Engineer: The target is an acyl carrier protein from Streptomyces: MSIPPEYLPDSIDQVDPAAVLAMVSEVLGIDVPVDGTFIGHGGDSFNAVVLIFRIHEAWGVEMDLLTVLNSTPNGIIQALNAALAEIQR

The starting binder is an antibody Fv: VH: EVQLVESGGALVQPGRSLRLSCAASGFTFNYDSTHWVRQAPGKGLEWVSGITGLSGRTGYADSVKGRFTISRDNAKNSLYLQVNSLRAEDTALYYCVKVTVGYDSSSRELIVKTYWGQGTLVTVSS VL: DIVMTQFPLSLPVTPGEPASISCRSSQSLEKLAGFNLLDWYLQKPGQSPQLLIYLASIRASGVPDRFSGSGSGTDFTLKISRVEAEDVGVYYCMQSVGPRTFGQGTRLEIK

Predicted starting complex, target first:
Amino acid sequence: MSIPPEYLPDSIDQVDPAAVLAMVSEVLGIDVPVDGTFIGHGGDSFNAVVLIFRIHEAWGVEMDLLTVLNSTPNGIIQALNAALAEIQR
Amino acid sequence: EVQLVESGGALVQPGRSLRLSCAASGFTFNYDSTHWVRQAPGKGLEWVSGITGLSGRTGYADSVKGRFTISRDNAKNSLYLQVNSLRAEDTALYYCVKVTVGYDSSSRELIVKTYWGQGTLVTVSS
Amino acid sequence: DIVMTQFPLSLPVTPGEPASISCRSSQSLEKLAGFNLLDWYLQKPGQSPQLLIYLASIRASGVPDRFSGSGSGTDFTLKISRVEAEDVGVYYCMQSVGPRTFGQGTRLEIK
């Protein structure tokens, strides 16, 4: 008999936007809006690498470096949602 | 500081079930992935299962798929492993493991740490 | 699953001499912006494993600089420039590209 996954979230096809914004803001050291690119907010490739690793630990999604650098926080949210929707378990 | 304490290991007959628990203190699980790794007596390390921090995506070693279920309760800082249909080859010390990815902005270093508990022993014997 | 193969499996070493342990993966370990997701662990007698090297070449906190890691793709090496008595134990490589898998372990002993 297995224990039901009562401690897991329901099937996720959307991330919490607030969690993504908080993670990006923590990496950049500022409160970021959903607009403006990662580079435009002062992010560099090293900041982007940190974010890539944290996203992988949190959601199991592999983000591309150039995609992160050139995306807005909203764009990152959309990319995560797309990746989660495509994952076939 | 940061501590992981496993519990629930026991001596059981084949075909029985156990629920292993891991309680964390000194930190919250948050977005970090957490894992179970086992070591049979006199043998090497074998990853058993893992779960992502926010999406709850799970993974399992082929040897335990369909029999073991990992779960996590972030509010209780606890990781669980339901181990069903136990076999003699499941006999092992079961470790709880947390992977932390940090960043030191002044040195610009990516910092990876792993935290391991002491393990809880499961013995499956007829 | 990605198969991790270590060699040698037994490594007797004279104190003060170098040691080298190899790890080979059945698939490339490059992922997450081109990093090699290969870690090295040491399990000293009677202890839980401890992380030595992550991302193939980065020393974990508190690990002496006599330990170094190198390699990429499918071939990786852990080196100890001068073995000390406290280095005795079993060394494991591990990949985290897919479901995690460990090498068989290399037992380092003082001869």
């Amino acid at each position: 008999m297995s224990i039901p996954p009562e401690y897991l979230p329901d099937s996720i096809d959307q991330v919490d936007p607030a969690a993504v914004l908080a993670m990006v803001s923590e990496v950049l050291g500022i409160d970021v809006p959903v607009d403006g690119t990662f580079i435009g907010h002062g992010g560099d490739s090293f900041n982007a690498v940190v974010l890539i690793f944290r996203i992988h630990e949190a959601w199991g999604v592999e983000m591309d470096l150039l995609t992160v650098l050139n995306s807005t926080p909203n764009g990152i949210i959309q990319a995560l949602n797309a990746a989660l929707a495509e994952i076939q378990r | 500081e940061v501590q992981l304490v496993e519990s629930g290991g026991a001596l059981v007959q084949p075909g029985r079930s156990l629920r292993l628990s891991c309680a964390a203190s000194g930190f919250t699980f948050n977005y970090d992935s957490t894992h179970w790794v086992r070591q049979a007596p006199g043998k090497g390390l074998e990853w058993v299962s893992g779960i992502t921090g926010l999406s709850g995506r799970t993974g399992y070693a082929d040897s335990v798929k369909g029999r073991f279920t990992i779960s996590r309760d972030n509010a209780k800082n606890s990781l669980y492993l339901q181990v069903n249909s136990l076999r003699a080859e499941d006999t092992a010390l079961y470790y709880c493991v947390k992977v932390t990815v940090g960043y030191d902005s002044s040195s610009r270093e990516l910092i990876v740490k792993t935290y391991w508990g002491q393990g809880t022993l499961v013995t499956v014997s007829s | 699953d990605i198969v991790m193969t270590q060699f040698p499996l037994s490594l007797p070493v004279t104190p003060g001499e170098p040691a080298s342990i190899s790890c080979r993966s059945s698939q490339s370990l490059e992922k997450l912006a081109g990093f090699n997701l290969l870690d090295w662990y040491l399990q000293k007698p009677g202890q839980s494993p401890q992380l030595l090297i992550y991302l193939a070449s980065i020393r974990a906190s508190g690990v002496p600089d006599r330990f170094s890691g190198s390699g990429s793709g499918t071939d990786f090496t852990l080196k100890i420039s001068r073995v000390e008595a406290e280095d005795v134990g079993v060394y494991y490589c591990m990949q985290s590209v897919g479901p995690r898998t460990f090498g068989q372990g290399t037992r380092l002993e003082i001869k």

What does the site look like?

Analyst: It centres on a helical stretch with exposed hydrophobic residues, F46, V49, V50 and F53, followed by R54, E57, A58 and W59. The acidic loop residues D44 and E62 lie at either end. Binder residues carry H: or L: for the heavy or light chain, target residues have no prefix, and numbering is sequential along each chain. All structures and outcomes here are computed, and none is measured.

Engineer: What happens with H:G53→I + H:R108→V, in CDR-H2 and CDR-H3?

Analyst: The variant ranks far worse. Originally, H:G53 makes a backbone hydrogen bond with E57, while H:R108 forms a salt bridge with D44 and rests against F46. Isoleucine may crowd that close backbone approach, and valine cannot pair with an acid. No reliable pose emerges, so both explanations are inferences.

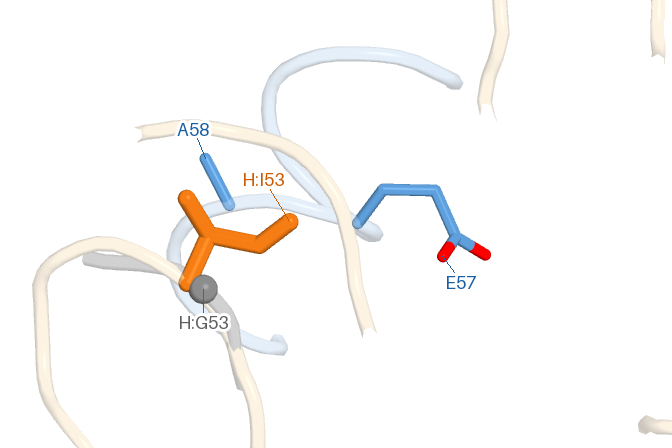
H:G53→I near E57 and A58, with the old side chain gray, the new one orange and target residues blue. Dashes in these pictures mark polar contacts in a single prediction; a bond that most other predictions lack is treated as absent in the text.

Engineer: And H:R108→K + L:L32→Q, the latter in CDR-L1?

Analyst: The modelled interface deteriorates sharply. Lysine keeps the charge, yet loses the D44 salt bridge and only grazes F46. L:L32 sat against I52, F53, H56 and E62; glutamine instead hydrogen-bonds to E62 and the backbone of M63 and L65. These polar contacts apparently cannot make up for the lost packing and ion pair.

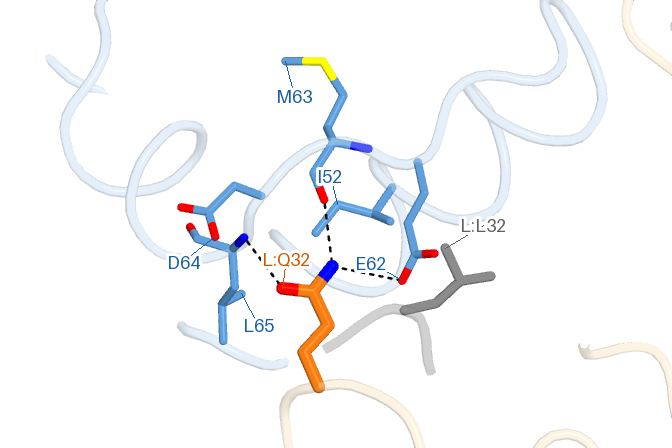
L:L32→Q with I52, E62, M63 and L65, the old binder laid onto the new pose.

Engineer: How does H:L54→F + H:R108→E fare?

Analyst: Far worse, and the binder cannot be placed with confidence. H:L54 lay against A58 and W59, its backbone bonded to A58, and a rigid ring may fit poorly there. Glutamate would probably repel D44, which the arginine attracted.

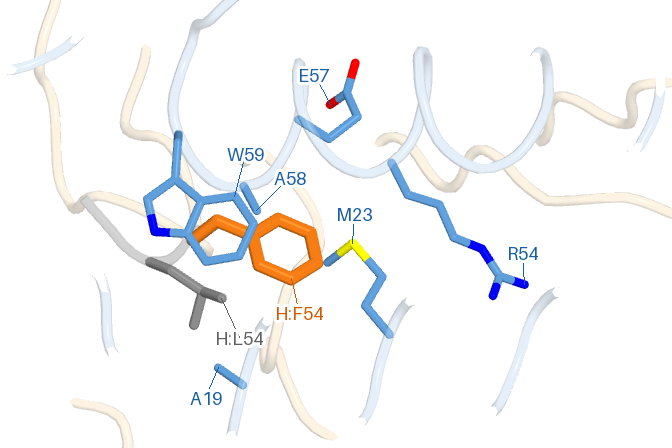
H:L54→F near A58 and W59, the variant laid onto the earlier design's pose.

Engineer: What about H:S33→K in CDR-H1 + H:L110→V in CDR-H3?

Analyst: That is predicted to impair binding severely, leaving no dependable pose. H:S33 hydrogen-bonded to E57 at close range, so lysine may be too long despite its complementary charge. Valine has less reach than the leucine that covered V50 and F53.

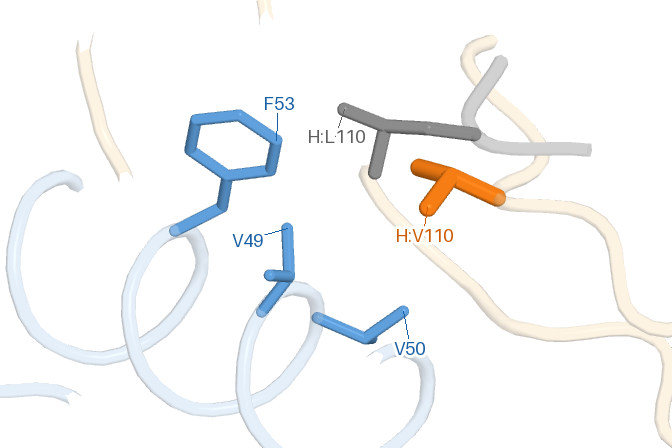
H:L110→V beside V49, V50 and F53.

Engineer: What does H:S33→G + H:V99→T do?

Analyst: The modelled interface improves, and this becomes the working design. Glycine gives up serine's side-chain contacts with E57 but keeps the backbone hydrogen bond. H:T99, in CDR-H3, touches E57 more lightly than valine did. The contacts alone don't explain the gain, though extra room and a more polar neighbour might suit the glutamate.

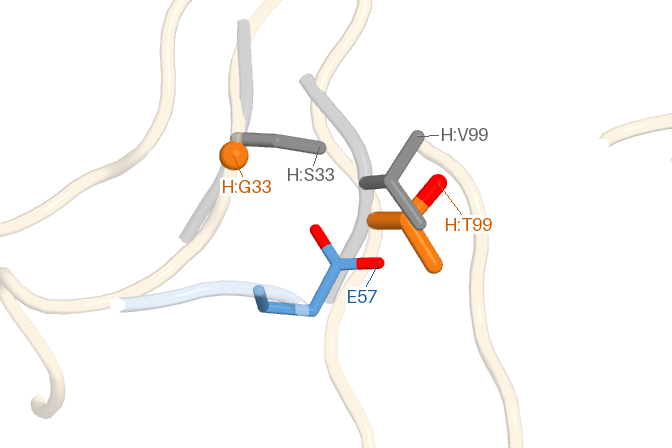
H:S33→G + H:V99→T around E57.

Engineer: On that background, how about L:L32→W + L:L55→K?

Analyst: It ranks worse. Tryptophan keeps leucine's packing partners but loses the backbone hydrogen bond to E62. L:K55, in CDR-L2, still meets F53, though it brings a charge to a hydrophobic patch. L:L37 leaves F53 and H:L110 leaves V50, suggesting disturbed packing that new contacts, such as L:Y54 on F53, don't repair.

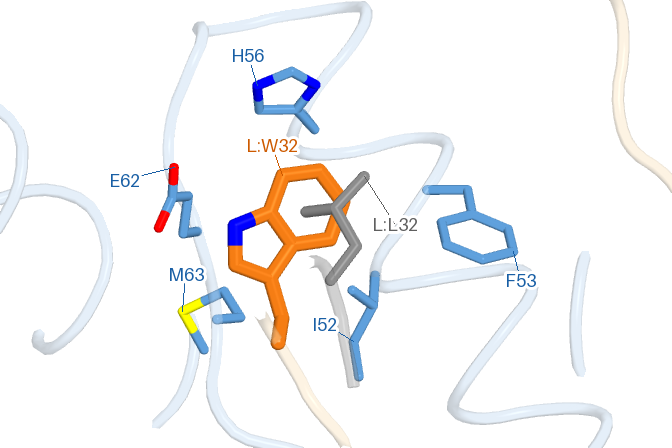
L:L32→W with I52, F53, H56 and E62.

Engineer: And H:V112→I + H:K113→S, near the base of CDR-H3?

Analyst: This pair is predicted to improve binding and joins the working design. Neither original residue touched the target consistently. The longer isoleucine now reaches F53, and H:V101 gains packing against R54, while H:S113 stays out of contact. Fuller burial of F53 is a plausible reason, although serine could help indirectly.

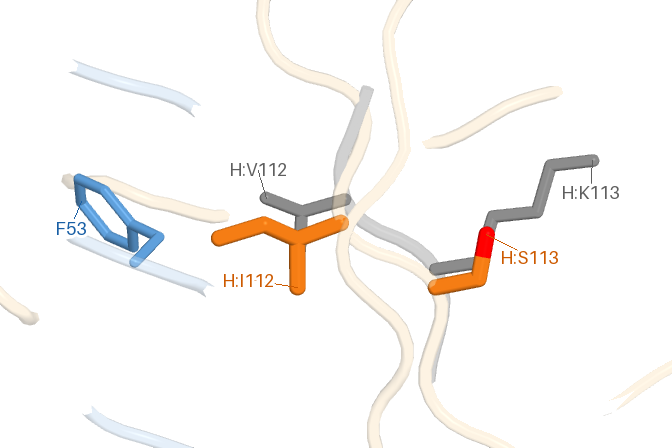
H:V112→I + H:K113→S near F53.

Engineer: What comes of H:T52→D in CDR-H2 + H:L110→F?

Analyst: The ranking falls a long way, and the pose shifts. Threonine lay against W59, whereas aspartate contacts A58. Phenylalanine still covers V50 and F53, but H:Y31 loses its hold on M23 and R54. Either the new charge or the bulkier ring could be displacing the binder.

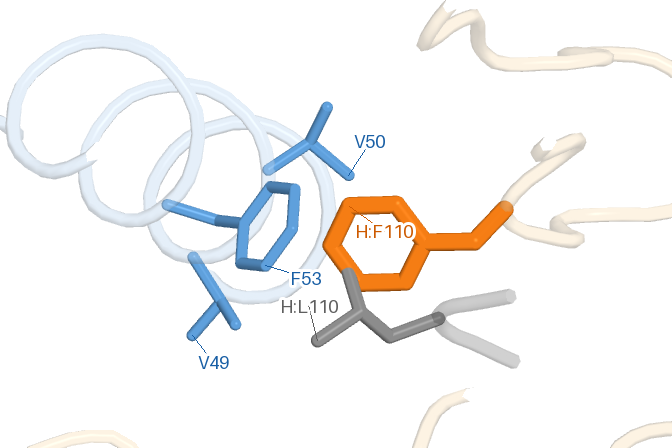
H:L110→F beside V49, V50 and F53.

Engineer: How does H:D32→E + L:K31→R compare?

Analyst: The ranking is essentially unchanged, so the working design stays. H:E32 only brushes E57, as aspartate did. Arginine adds a salt bridge to the existing packing against E62, but the hydrogen bonds from L:L32 to E62 and from H:Y31 to R54 disappear. The gains and losses may cancel.

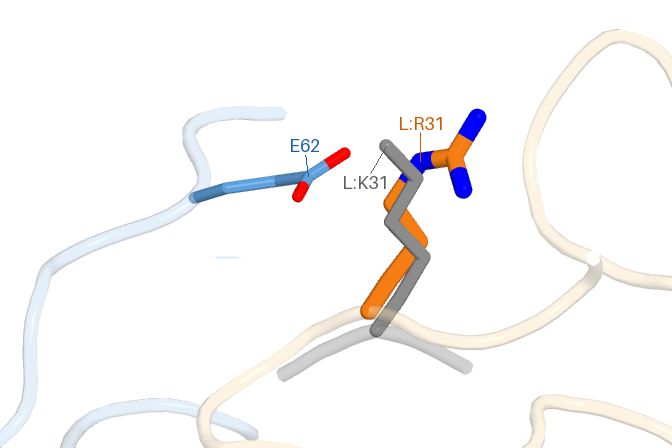
L:K31→R beside E62.

Engineer: What about H:T52→L + L:F35→W?

Analyst: The modelled interface deteriorates greatly. Leucine keeps W59 and adds G60, while tryptophan retains phenylalanine's contacts with V49 and F53. However, backbone-directed hydrogen bonds from H:G53 to A58 and H:S55 to W59 are lost, even as L:R100 gains a salt bridge with E57. The pair seems to pull CDR-H2 out of alignment.

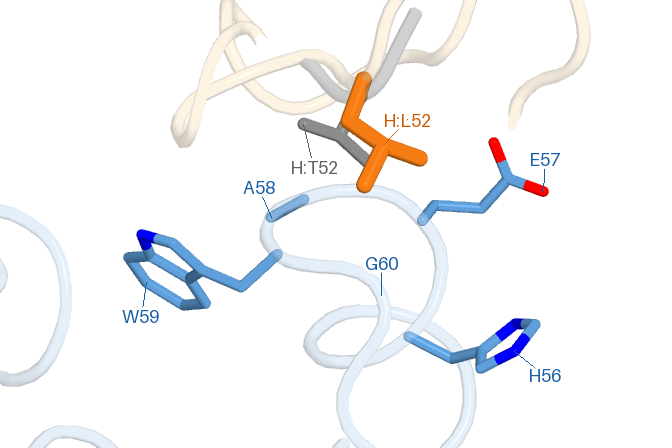
H:T52→L beside the target stretch from H56 to G60.

Engineer: And H:G56→Y + L:F35→L?

Analyst: A large loss of binding is predicted. Glycine had no lasting contact, and tyrosine merely skims P9. Leucine still meets V49 and F53, with a smaller surface than the ring offered. Elsewhere, H:Y31 and H:G33 lose their backbone bonds to A58 and E57, which suggests the damage spreads to CDR-H1.

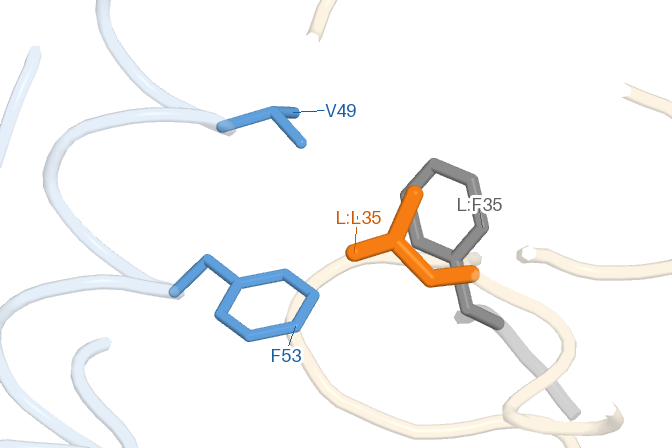
L:F35→L with V49 and F53.

Engineer: Where does H:Y31→M + H:S55→T land?

Analyst: It ranks much worse. H:Y31 packed against M23, R54 and A58, hydrogen-bonding to R54 and the A58 backbone. Methionine, with neither ring nor hydroxyl, keeps only glancing contacts. H:T55 retains the A58 backbone bond and reaches L84, but loses serine's bond to the W59 backbone. Both changes remove hydrogen bonds, so either could be responsible.

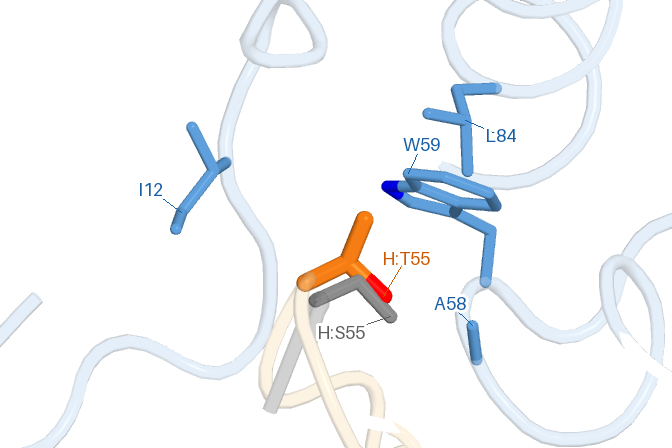
H:S55→T with I12, A58, W59 and L84.

Engineer: What does H:F29→L + H:V101→Q give?

Analyst: The modelled interface deteriorates. H:29 stays off the target either way, so any effect would probably come through CDR-H1's shape. H:Q101 keeps F53 and the backbone bond to R54, but its packing moves from R54 to E57. A compact nonpolar side chain may fit better between the F53 ring and the stem of R54.

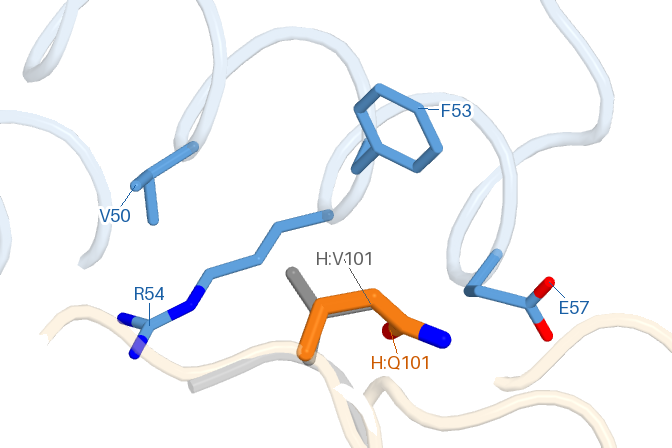
H:V101→Q with V50, F53, R54 and E57.

Engineer: And H:S55→D + H:L110→R?

Analyst: The predicted impairment is severe, with no trustworthy pose. Aspartate cannot donate serine's side-chain hydrogen bond, and backbone carbonyls would make poor neighbours for it. Arginine puts a charge where leucine covered V50 and F53. Either mismatch could be enough.

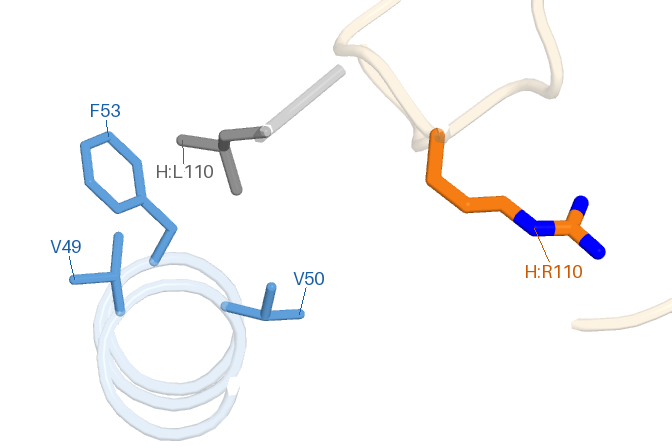
H:L110→R near V49, V50 and F53, the variant laid onto the earlier design's pose.

Engineer: How about H:R57→K in CDR-H2 + H:Y103→F in CDR-H3?

Analyst: This variant ranks better and becomes the working design. Lysine rests against I87 just as arginine did. Phenylalanine keeps F46 and V50 and adds V27 and R54. Shedding the hydroxyl may let the ring settle further into this largely nonpolar patch, although lysine's share isn't isolated.

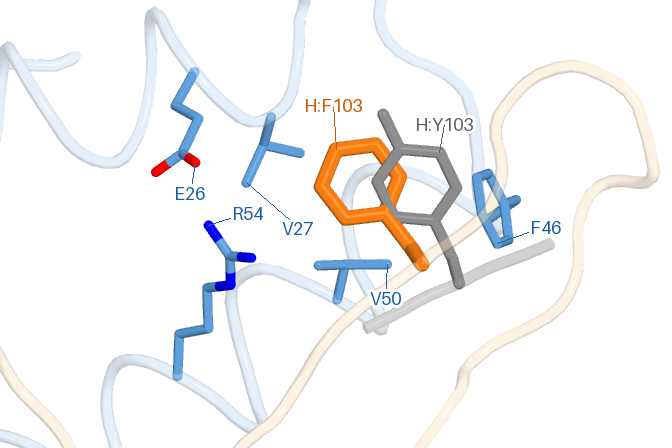
H:Y103→F with V27, F46, V50 and R54.

Engineer: What happens with H:T52→K + H:G56→L?

Analyst: It ranks about level, and neither substitution is kept. Lysine preserves the W59 contact, adds G60 and hydrogen-bonds to the H56 backbone of the target. H:L56 grazes I12, where glycine grazed D10 and S11. Evidently H:52 can accommodate a long side chain, perhaps when its tip finds a polar partner.

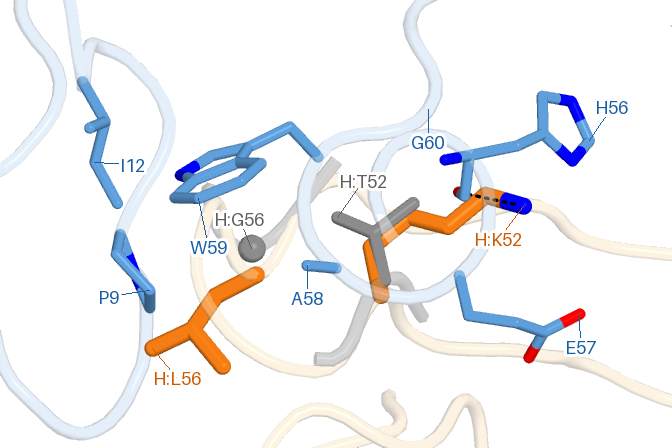
H:T52→K + H:G56→L with I12, H56, W59 and G60.

Engineer: And H:T99→L + H:F103→I?

Analyst: These are predicted to impair binding. Leucine contacts E57 as threonine does in the working design, but offers the acid no polar group. Isoleucine retains only V50, giving up V27, F46 and R54. That suggests H:103 needs the breadth of a ring as well as hydrophobicity.

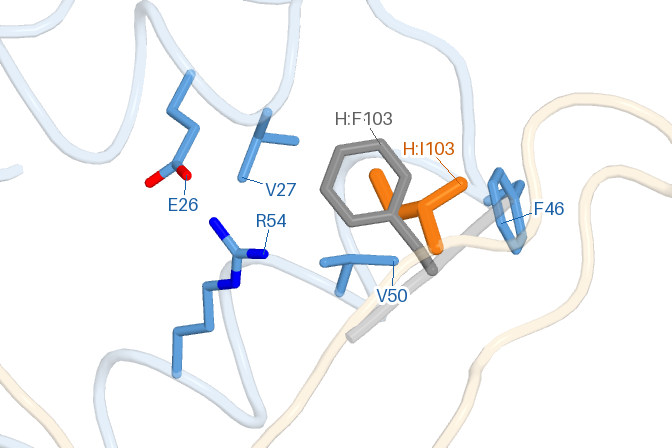
H:F103→I with V27, F46, V50 and R54.

Engineer: What about H:T52→V + H:G102→Y?

Analyst: The modelled interface deteriorates substantially. Valine keeps threonine's contact with W59. Glycine only brushed R54, whereas tyrosine lies against E26, and the H:F103 backbone now bonds to E26 too. Meanwhile H:Y31 and H:G33 lose their hydrogen bonds to R54, A58 and E57. The added bulk may lever CDR-H1 away, though threonine's missing hydroxyl could also matter.

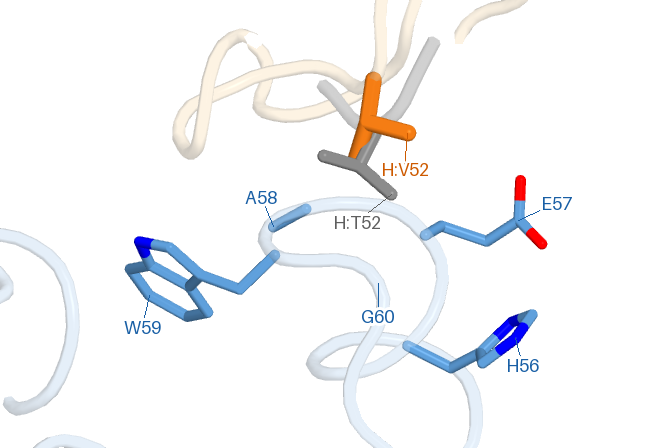
H:T52→V beside the target stretch from H56 to G60.

Engineer: Which design comes out best overall?

Analyst: The one carrying H:S33→G + H:R57→K + H:V99→T + H:Y103→F + H:V112→I + H:K113→S, with the light chain unchanged. It ranks far better than the start, and its predicted interface is confident.

Its sequences are: VH: EVQLVESGGALVQPGRSLRLSCAASGFTFNYDGTHWVRQAPGKGLEWVSGITGLSGKTGYADSVKGRFTISRDNAKNSLYLQVNSLRAEDTALYYCVKTTVGFDSSSRELIISTYWGQGTLVTVSS VL: DIVMTQFPLSLPVTPGEPASISCRSSQSLEKLAGFNLLDWYLQKPGQSPQLLIYLASIRASGVPDRFSGSGSGTDFTLKISRVEAEDVGVYYCMQSVGPRTFGQGTRLEIK

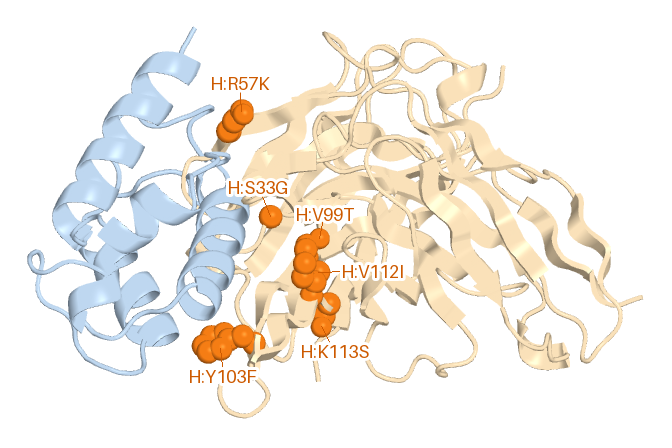
The whole final complex, with the target pale blue, the binder pale orange and side chains that differ from the start as orange spheres.

Engineer: So what does this target want from a binder?

Analyst: The predictions favor a close hydrophobic enclosure of F53, supplied by H:V101, H:L110, H:I112, L:L32, L:F35, L:L37 and L:L55. They also favor a nonpolar aromatic ring at H:103, spanning V27, F46, V50 and R54, and arginine at H:108 to pair with D44.

Around R54 and E57 to W59, they favor preserving the hydrogen bonds of CDR-H1 and CDR-H2. That means tyrosine at H:31, glycine at H:33 and H:53, leucine at H:54 and serine at H:55, with threonine at H:99 beside E57. Threonine suits H:52, and lysine appears tolerable there.

Because substitutions come in pairs, these individual preferences remain inferences. The predictions argue against placing charge on the F53 patch, resizing H:L110 or L:F35, and crowding the heavy-chain loops. They also argue against chasing salt bridges at the expense of existing contacts: L:R100 pairs with E57 in several variants, and all of them rank worse.